# Designing a minibinder against the loops of THEM4

The surface that this binder covered on acyl-coenzyme A thioesterase THEM4 was built mostly from loops. It offered an exposed phenylalanine, a valine and several prolines, bordered by charged side chains.

Target sequence: MKSLQDTYAPHTRCFGCGPSNEKGLRIKSFPEGDGCIAEFRPEPHHEAFPGVLNGGIIGALLDCHSNWTACWALMRASGADKPPVTVTADFHVFLKRPTPLDTVLKIRGKVLEQKQDRCVIESTIEANDKITATCTGTFIAVKEGHPAYHRW

Starting minibinder, 90 residues: SNSSEEMLQEWMTEYLEMMIEAAQRVLRLLQNGDNTEETQKKFKLLARIFDGFKGMYPFLKPFFTEENIALYYELESLVNQAKREYARLQ

Predicted structure:
């Protein structure tokens, strides 16, 4: 099964999730129920405090995964054969516990609120069966004429 | 938390417990004789992380609770045990 990014945006170079960015994080998001899941293995150079994943990296993971959760949900609701391009209007990250550098992280996104052209997404990072960070963000489908309209 | 100091001390407790759990996992592998490349990588990462943290400890200690201090020495003991077991397997 291919990730949403590999399926719909294989040529993008987003730092967080662009499949074609060899220096990016390249997260892969997959449908899970009404939301999405990804896994991410931190690398040694992602460190902040010794053994702790950098908060900015956490932000990139949650922003990109939430965005794909949103555009996936909008695609499903519209019945389209590909997701609309969505852009982040806002996202708010809470760093609840240290996120360890030495284990695979599970990243989950779910829809809290959905309208025709936008979603509010809640997402989490889980390590060793504990949620270490959360995010709530608003993601908006762009319309024809917007510079990002053809980004996927 | 009720105060910024308490929040930082709680964070440090979570951090030390996280590190202790990681050290216990590595130590268990080594005590069972596991000397695979994967286990060696886990050990080397644990040792490097602890060395970094140990260098910070003199500057952090004035802000530690008694529990934080006890956890630090528990962590140090586990890492030292892991180092000995790793050396034994080489």

All structures and outcomes here were predicted by a model, so experiments might show different effects on binding.

In the starting design, binder helix 1 laid Trp11 and Tyr15 against target Phe49 and Val52, while Trp11, Glu14 and Met18 met target Pro98. Helix 2 covered target Phe49, Pro50 and Gly51 with Ile49, Phe53 and Met56. Every edit below was made in the binder, and each variant was built on and compared with the running best.

## The charged rim and the Phe49–Pro50 loop

Arg25→Lys + Leu45→Val + Arg48→Lys + Leu60→Val gave a much poorer predicted binder. Arg25 had formed a salt bridge with target Asp102, Leu45 had rested against that aspartate, and Arg48 had paired with target Glu47. None of the replacements held a steady contact. Since the charges were preserved, shorter reach was a plausible cause.

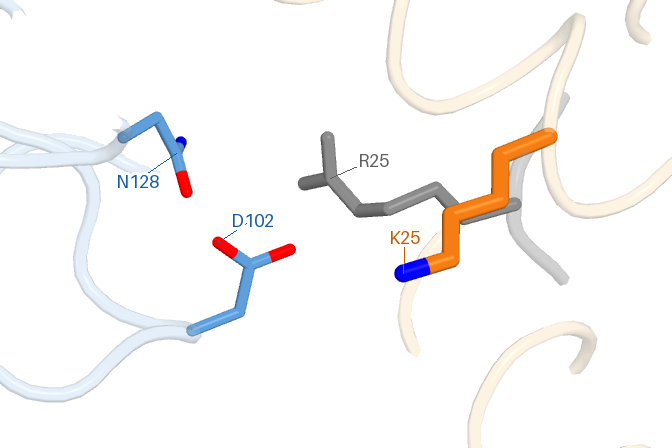
Arg25→Lys near target Asp102 and Asn128, with the old side chain gray, the new one orange and the target's residues blue. These views use one predicted model apiece and draw its polar contacts as dashes; only those that persist from model to model count as bonds in the text.

With Phe53→Tyr alone, the design underperformed heavily in silico. Phe53 had lain against target Phe49, and once the hydroxyl was added, the binder could not be placed reliably.

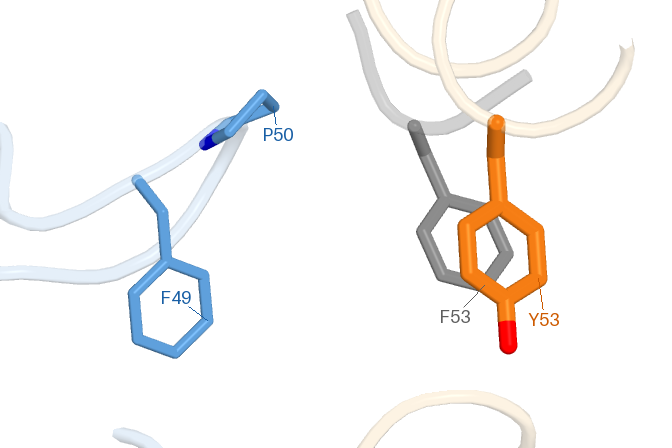
Phe53→Tyr beside target Phe49 and Pro50.

Met19→Arg + Gly52→Ser + Phe53→Tyr outperformed the starting design in silico and became the running best. Arg19 took over the salt bridge to target Asp102 from Arg25, Ser52 settled against target Pro50, and Tyr53 kept the contact with target Phe49. Met18 lost target Pro98. The effect of tyrosine evidently depended on its companion edits, although their contributions were not separated.

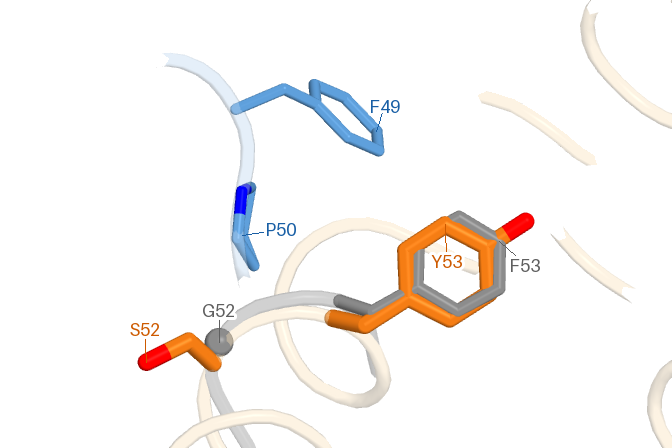
Phe53→Tyr and Gly52→Ser beside target Phe49 and Pro50.

The variant Arg19→Glu + Ile49→Tyr + Tyr53→Phe was expected to be a far weaker binder. Both new rings retained their predecessors' contacts, but the bridge to target Asp102 disappeared. Putting a negative charge near that aspartate may have added repulsion.

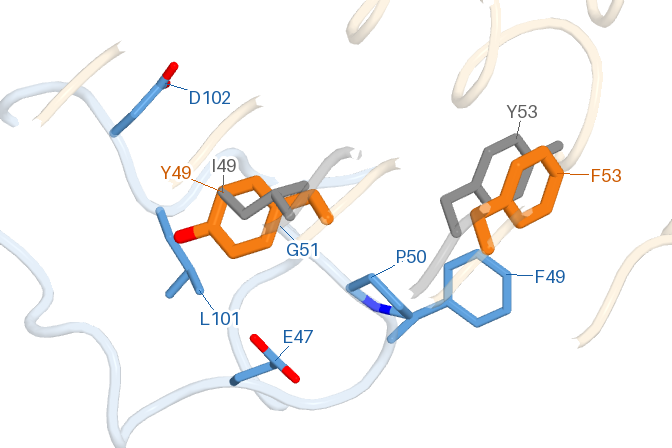
Ile49→Tyr and Tyr53→Phe with target Glu47, Phe49, Pro50, Gly51, Leu101 and Asp102.

Arg19→Tyr + Leu45→Tyr + Ile49→Trp also made a much poorer predicted binder, with no dependable placement. It removed the charge facing target Asp102 and introduced large rings where compact side chains had met target Asp102, Pro50 and Gly51. Crowding may have contributed.

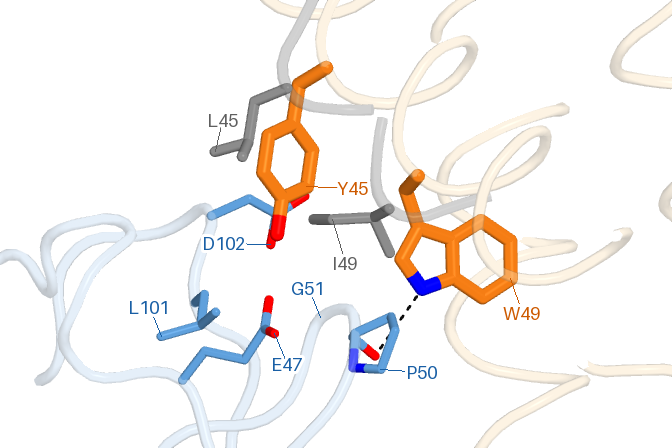
Ile49→Trp and Leu45→Tyr near target Glu47, Pro50, Gly51, Leu101 and Asp102.

## Helix 1 and the surface around Pro98

Glu10→Arg left performance in silico about level and was not kept. Neither side chain engaged the target steadily, which probably explained why a charge reversal was tolerated.

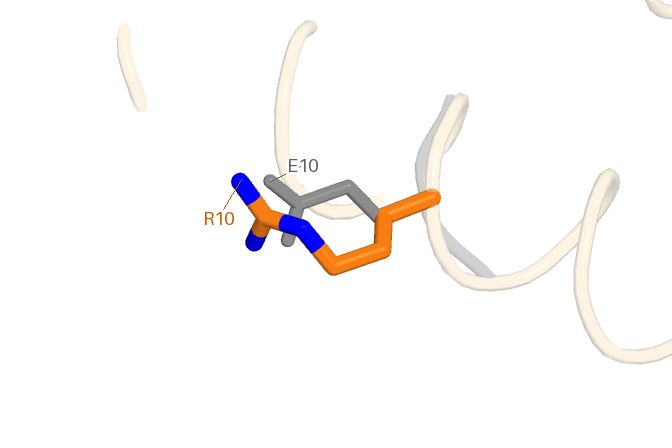
Glu10→Arg, with no target residue close enough to draw.

The combination Glu14→Asp + Arg19→Met + Leu29→Lys underperformed the running best in silico. The shorter Asp14 still touched target Arg97 and Pro98 but lost the salt bridge to the arginine. Met19 let go of target Asp102, which paired with Arg25 again, and position 29 remained out of contact. Arg25 may have been an incomplete substitute for Arg19.

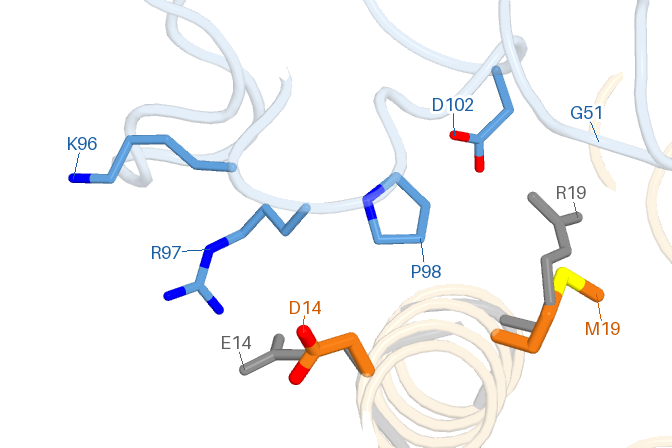
Glu14→Asp and Arg19→Met with target Gly51, Lys96, Arg97, Pro98 and Asp102.

For Tyr15→Phe, the expectation was a far weaker binder. The tyrosine had touched target Phe49 and Val52 and hydrogen-bonded to the backbone of target Pro50. Phenylalanine, lacking the hydroxyl, lost that bond and lay against target Val52 and Pro98. Tyr53 picked up a bond to the same backbone, apparently without compensating. This single edit suggested that the hydroxyl helped seat the ring.

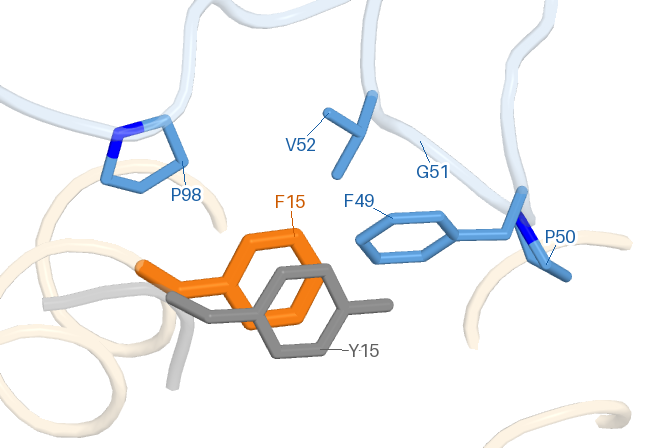
Tyr15→Phe among target Phe49, Pro50, Gly51, Val52 and Pro98.

Tyr15→Met + Met18→Lys + Ile49→Leu + Leu60→Glu underperformed severely in silico, and its position on the target was uncertain. Besides removing the Tyr15 ring and hydroxyl, it put charges where nonpolar residues had met target Pro100 and brushed target Phe49. Any of these changes could have hurt.

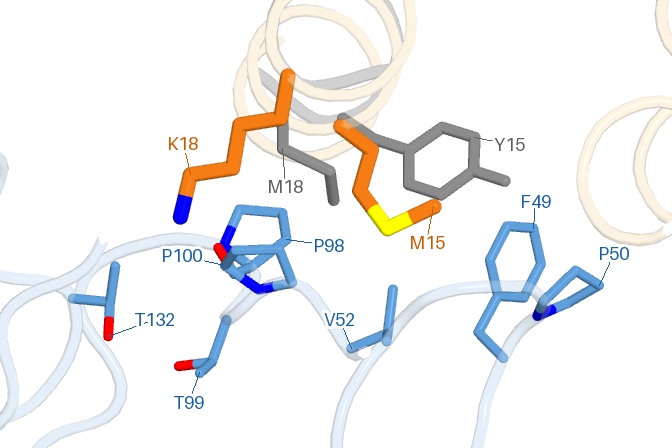
Tyr15→Met and Met18→Lys, with the variant laid onto the earlier design's pose, near target Phe49, Pro50, Val52, Pro98, Thr99, Pro100 and Thr132.

## Contacts spanning both helices

A much poorer predicted binder came from Glu14→Asp + Arg19→Gln + Glu21→Leu + Tyr53→Asp. Asp14 kept the bridge to target Arg97, but Gln19 lost target Asp102, Leu21 exchanged a bridge to target Lys130 for contact with target Asn128, and Asp53 left target Phe49. The binder shifted, loosening the nonpolar contacts of Trp11, Tyr15 and Ile49. Replacement bridges from Glu17 and Arg25 seemingly could not offset these losses.

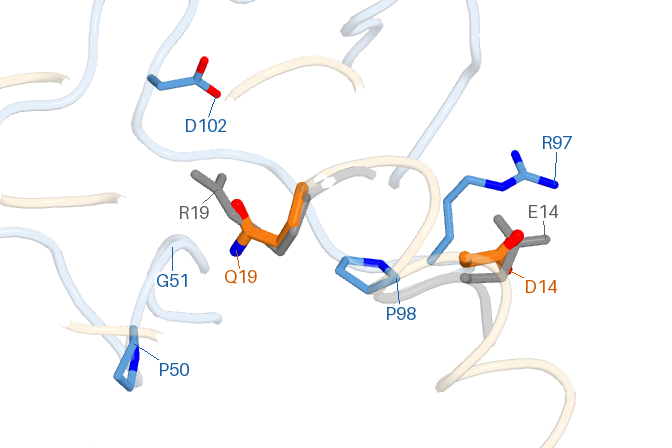
Glu14→Asp and Arg19→Gln with target Pro50, Gly51, Arg97, Pro98 and Asp102.

Met7→Tyr + Arg19→Met + Thr36→Ser + Arg48→Tyr was expected to be a much weaker binder, and no reliable arrangement emerged. Met7 and the loop residue Thr36 had made no lasting target contact, so the likelier cause was removal of the arginines paired with target Asp102 and Glu47.

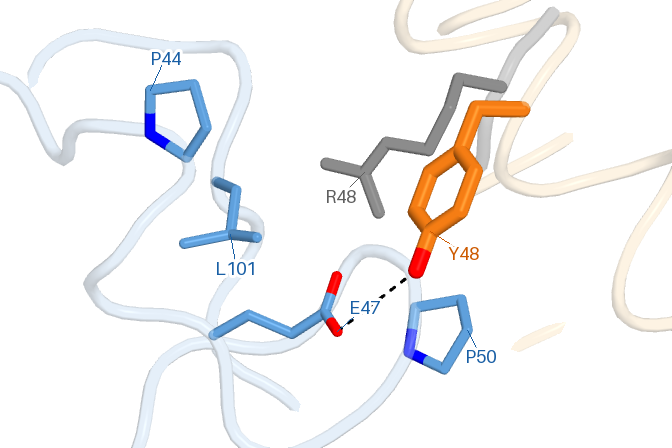
Arg48→Tyr near target Pro44, Glu47, Pro50 and Leu101.

Glu14→Asp + Arg25→Phe + Arg48→Gln + Tyr53→Glu likewise underperformed by a wide margin in silico, leaving the binding geometry unresolved. Gln48 offered no charge to target Glu47, and Glu53 replaced the ring beside target Phe49 with a carboxylate. Both were plausible liabilities.

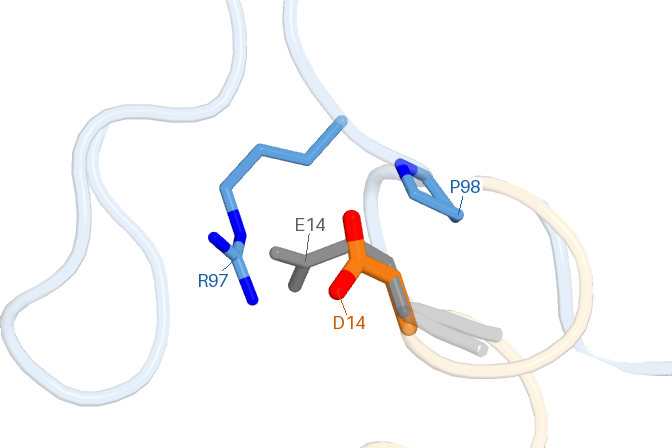
Glu14→Asp beside target Arg97 and Pro98.

## The interface and its margins

Leu16→His yielded a better predicted binder and became the running best. Neither residue at this helix 1 position touched the target consistently, so the contacts did not explain the gain.

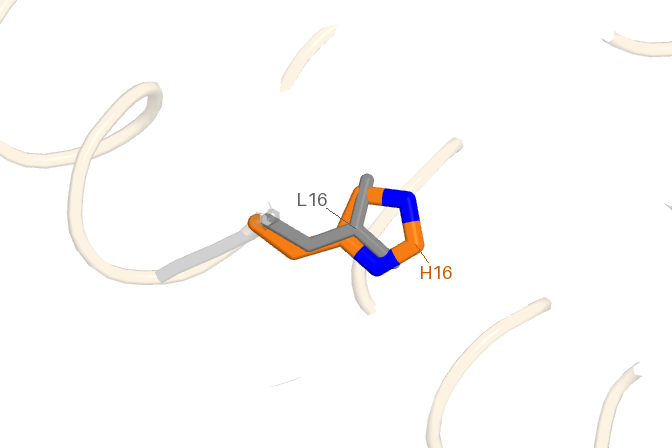
Leu16→His, with no target residue near enough to show.

Glu14→Ile + Arg25→Lys + Tyr53→Met produced a far poorer predicted binder. Ile14 stayed against target Arg97 and Pro98 without a salt bridge, and Lys25 hydrogen-bonded to target Asn128. Met53 only grazed target Pro50, whereas tyrosine had covered both it and target Phe49. Trp11 also lost target Val52. Thinner nonpolar packing may have outweighed the contacts gained elsewhere.

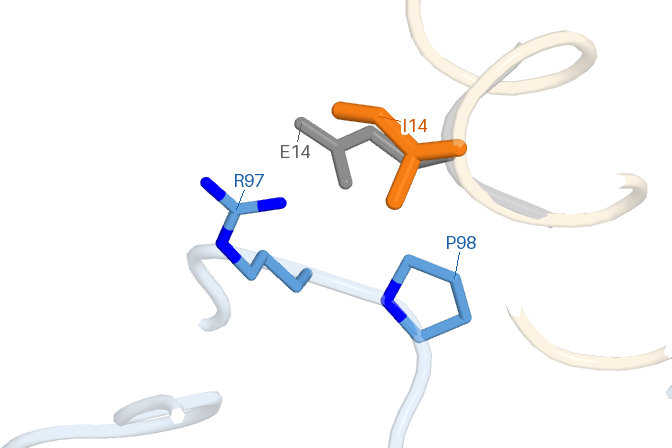
Glu14→Ile beside target Arg97 and Pro98.

After Gln24→Glu, the design was expected to bind about as well as before, and the edit was dropped. Position 24 made no sustained target contact with or without the charge.

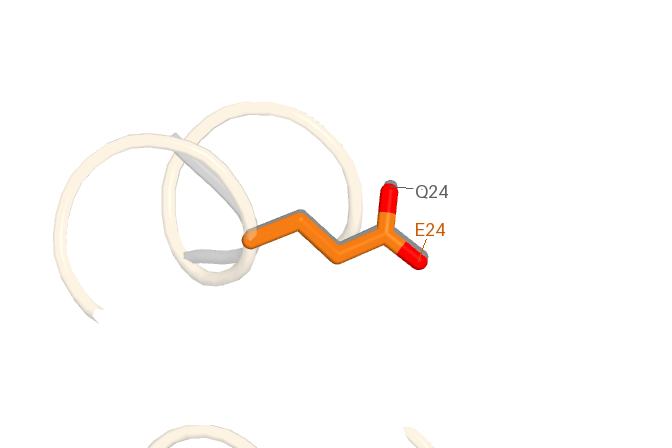
Gln24→Glu, with no target residue within drawing distance.

Met56→Ile made little difference in silico and was not carried forward either. Isoleucine retained target Phe49 but gave up target Pro50, suggesting that the second contact was dispensable here.

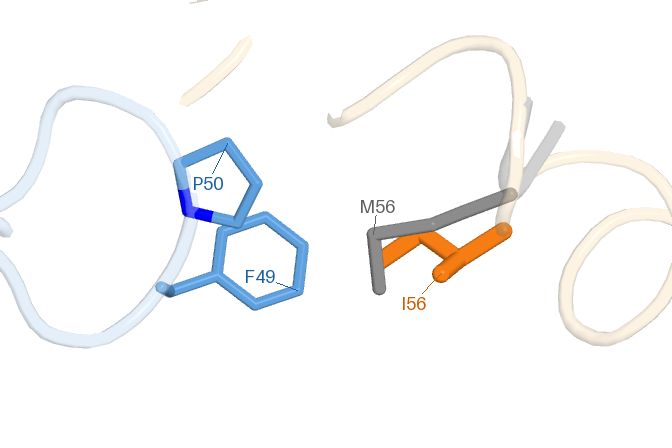
Met56→Ile beside target Phe49 and Pro50.

Glu5→Leu + Met7→Ala + Leu8→Phe + Glu14→Asp outperformed the running best in silico and replaced it. Positions 5, 7 and 8 had no steady target contacts before or after. Asp14 remained against target Arg97 and Pro98 without the salt bridge, while Leu60 now rested on target Phe49. That added packing may have helped, but no individual edit could be credited.

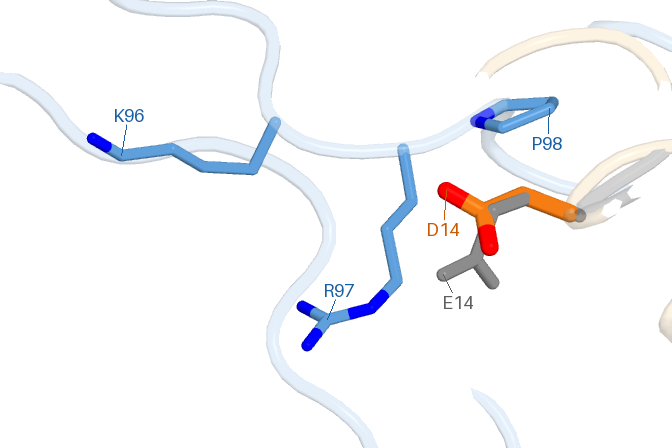
Glu14→Asp near target Lys96, Arg97 and Pro98.

## The assembled interface

This last variant was the overall best, a far better predicted binder than the start, with a confidently modelled interface. It carried Glu5→Leu + Met7→Ala + Leu8→Phe + Glu14→Asp + Leu16→His + Met19→Arg + Gly52→Ser + Phe53→Tyr.

Final sequence: SNSSLEAFQEWMTDYHEMRIEAAQRVLRLLQNGDNTEETQKKFKLLARIFDSYKGMYPFLKPFFTEENIALYYELESLVNQAKREYARLQ

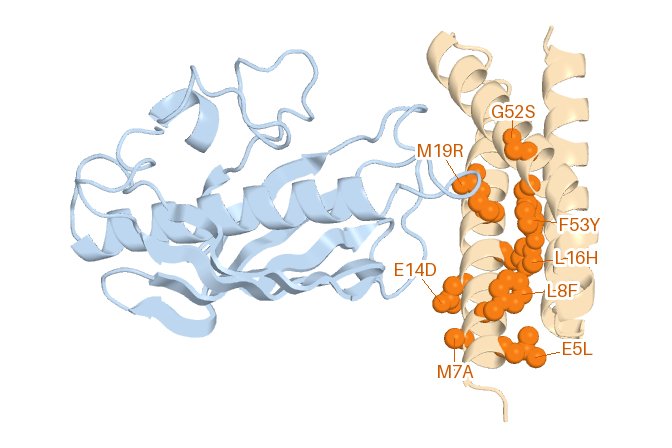
The whole final complex, with the target pale blue, the binder pale orange and the side chains that differ from the start as orange spheres.

The predictions favored close nonpolar cover for target Phe49, Pro50 and Val52, supplied by binder Trp11, Tyr15, Ile49, Tyr53, Met56 and Leu60, with the small Ser52 alongside. The clearest requirement was tyrosine at binder position 15, hydrogen-bonded to the target Pro50 backbone. Position 53 suited an aromatic ring, though tyrosine was favored only together with Arg19 and Ser52. Position 56 accepted methionine or isoleucine, and Met18 covered target Pro100.

At the rim, the predictions favored binder Arg19 and Arg48 opposite target Asp102 and Glu47, with Leu45 against the aspartate. Binder Glu21 paired with target Lys130, and Arg25 hydrogen-bonded to target Asn128. Binder position 14 stayed against target Arg97 and Pro98, but its salt bridge appeared optional.

The change most clearly to avoid was loss of the Tyr15 hydroxyl. The predictions also disfavored replacing Arg19 or Arg48, putting bulky rings at binder positions 45 and 49, and placing an acidic or other nonaromatic residue at 53, although those lessons came only from combined edits.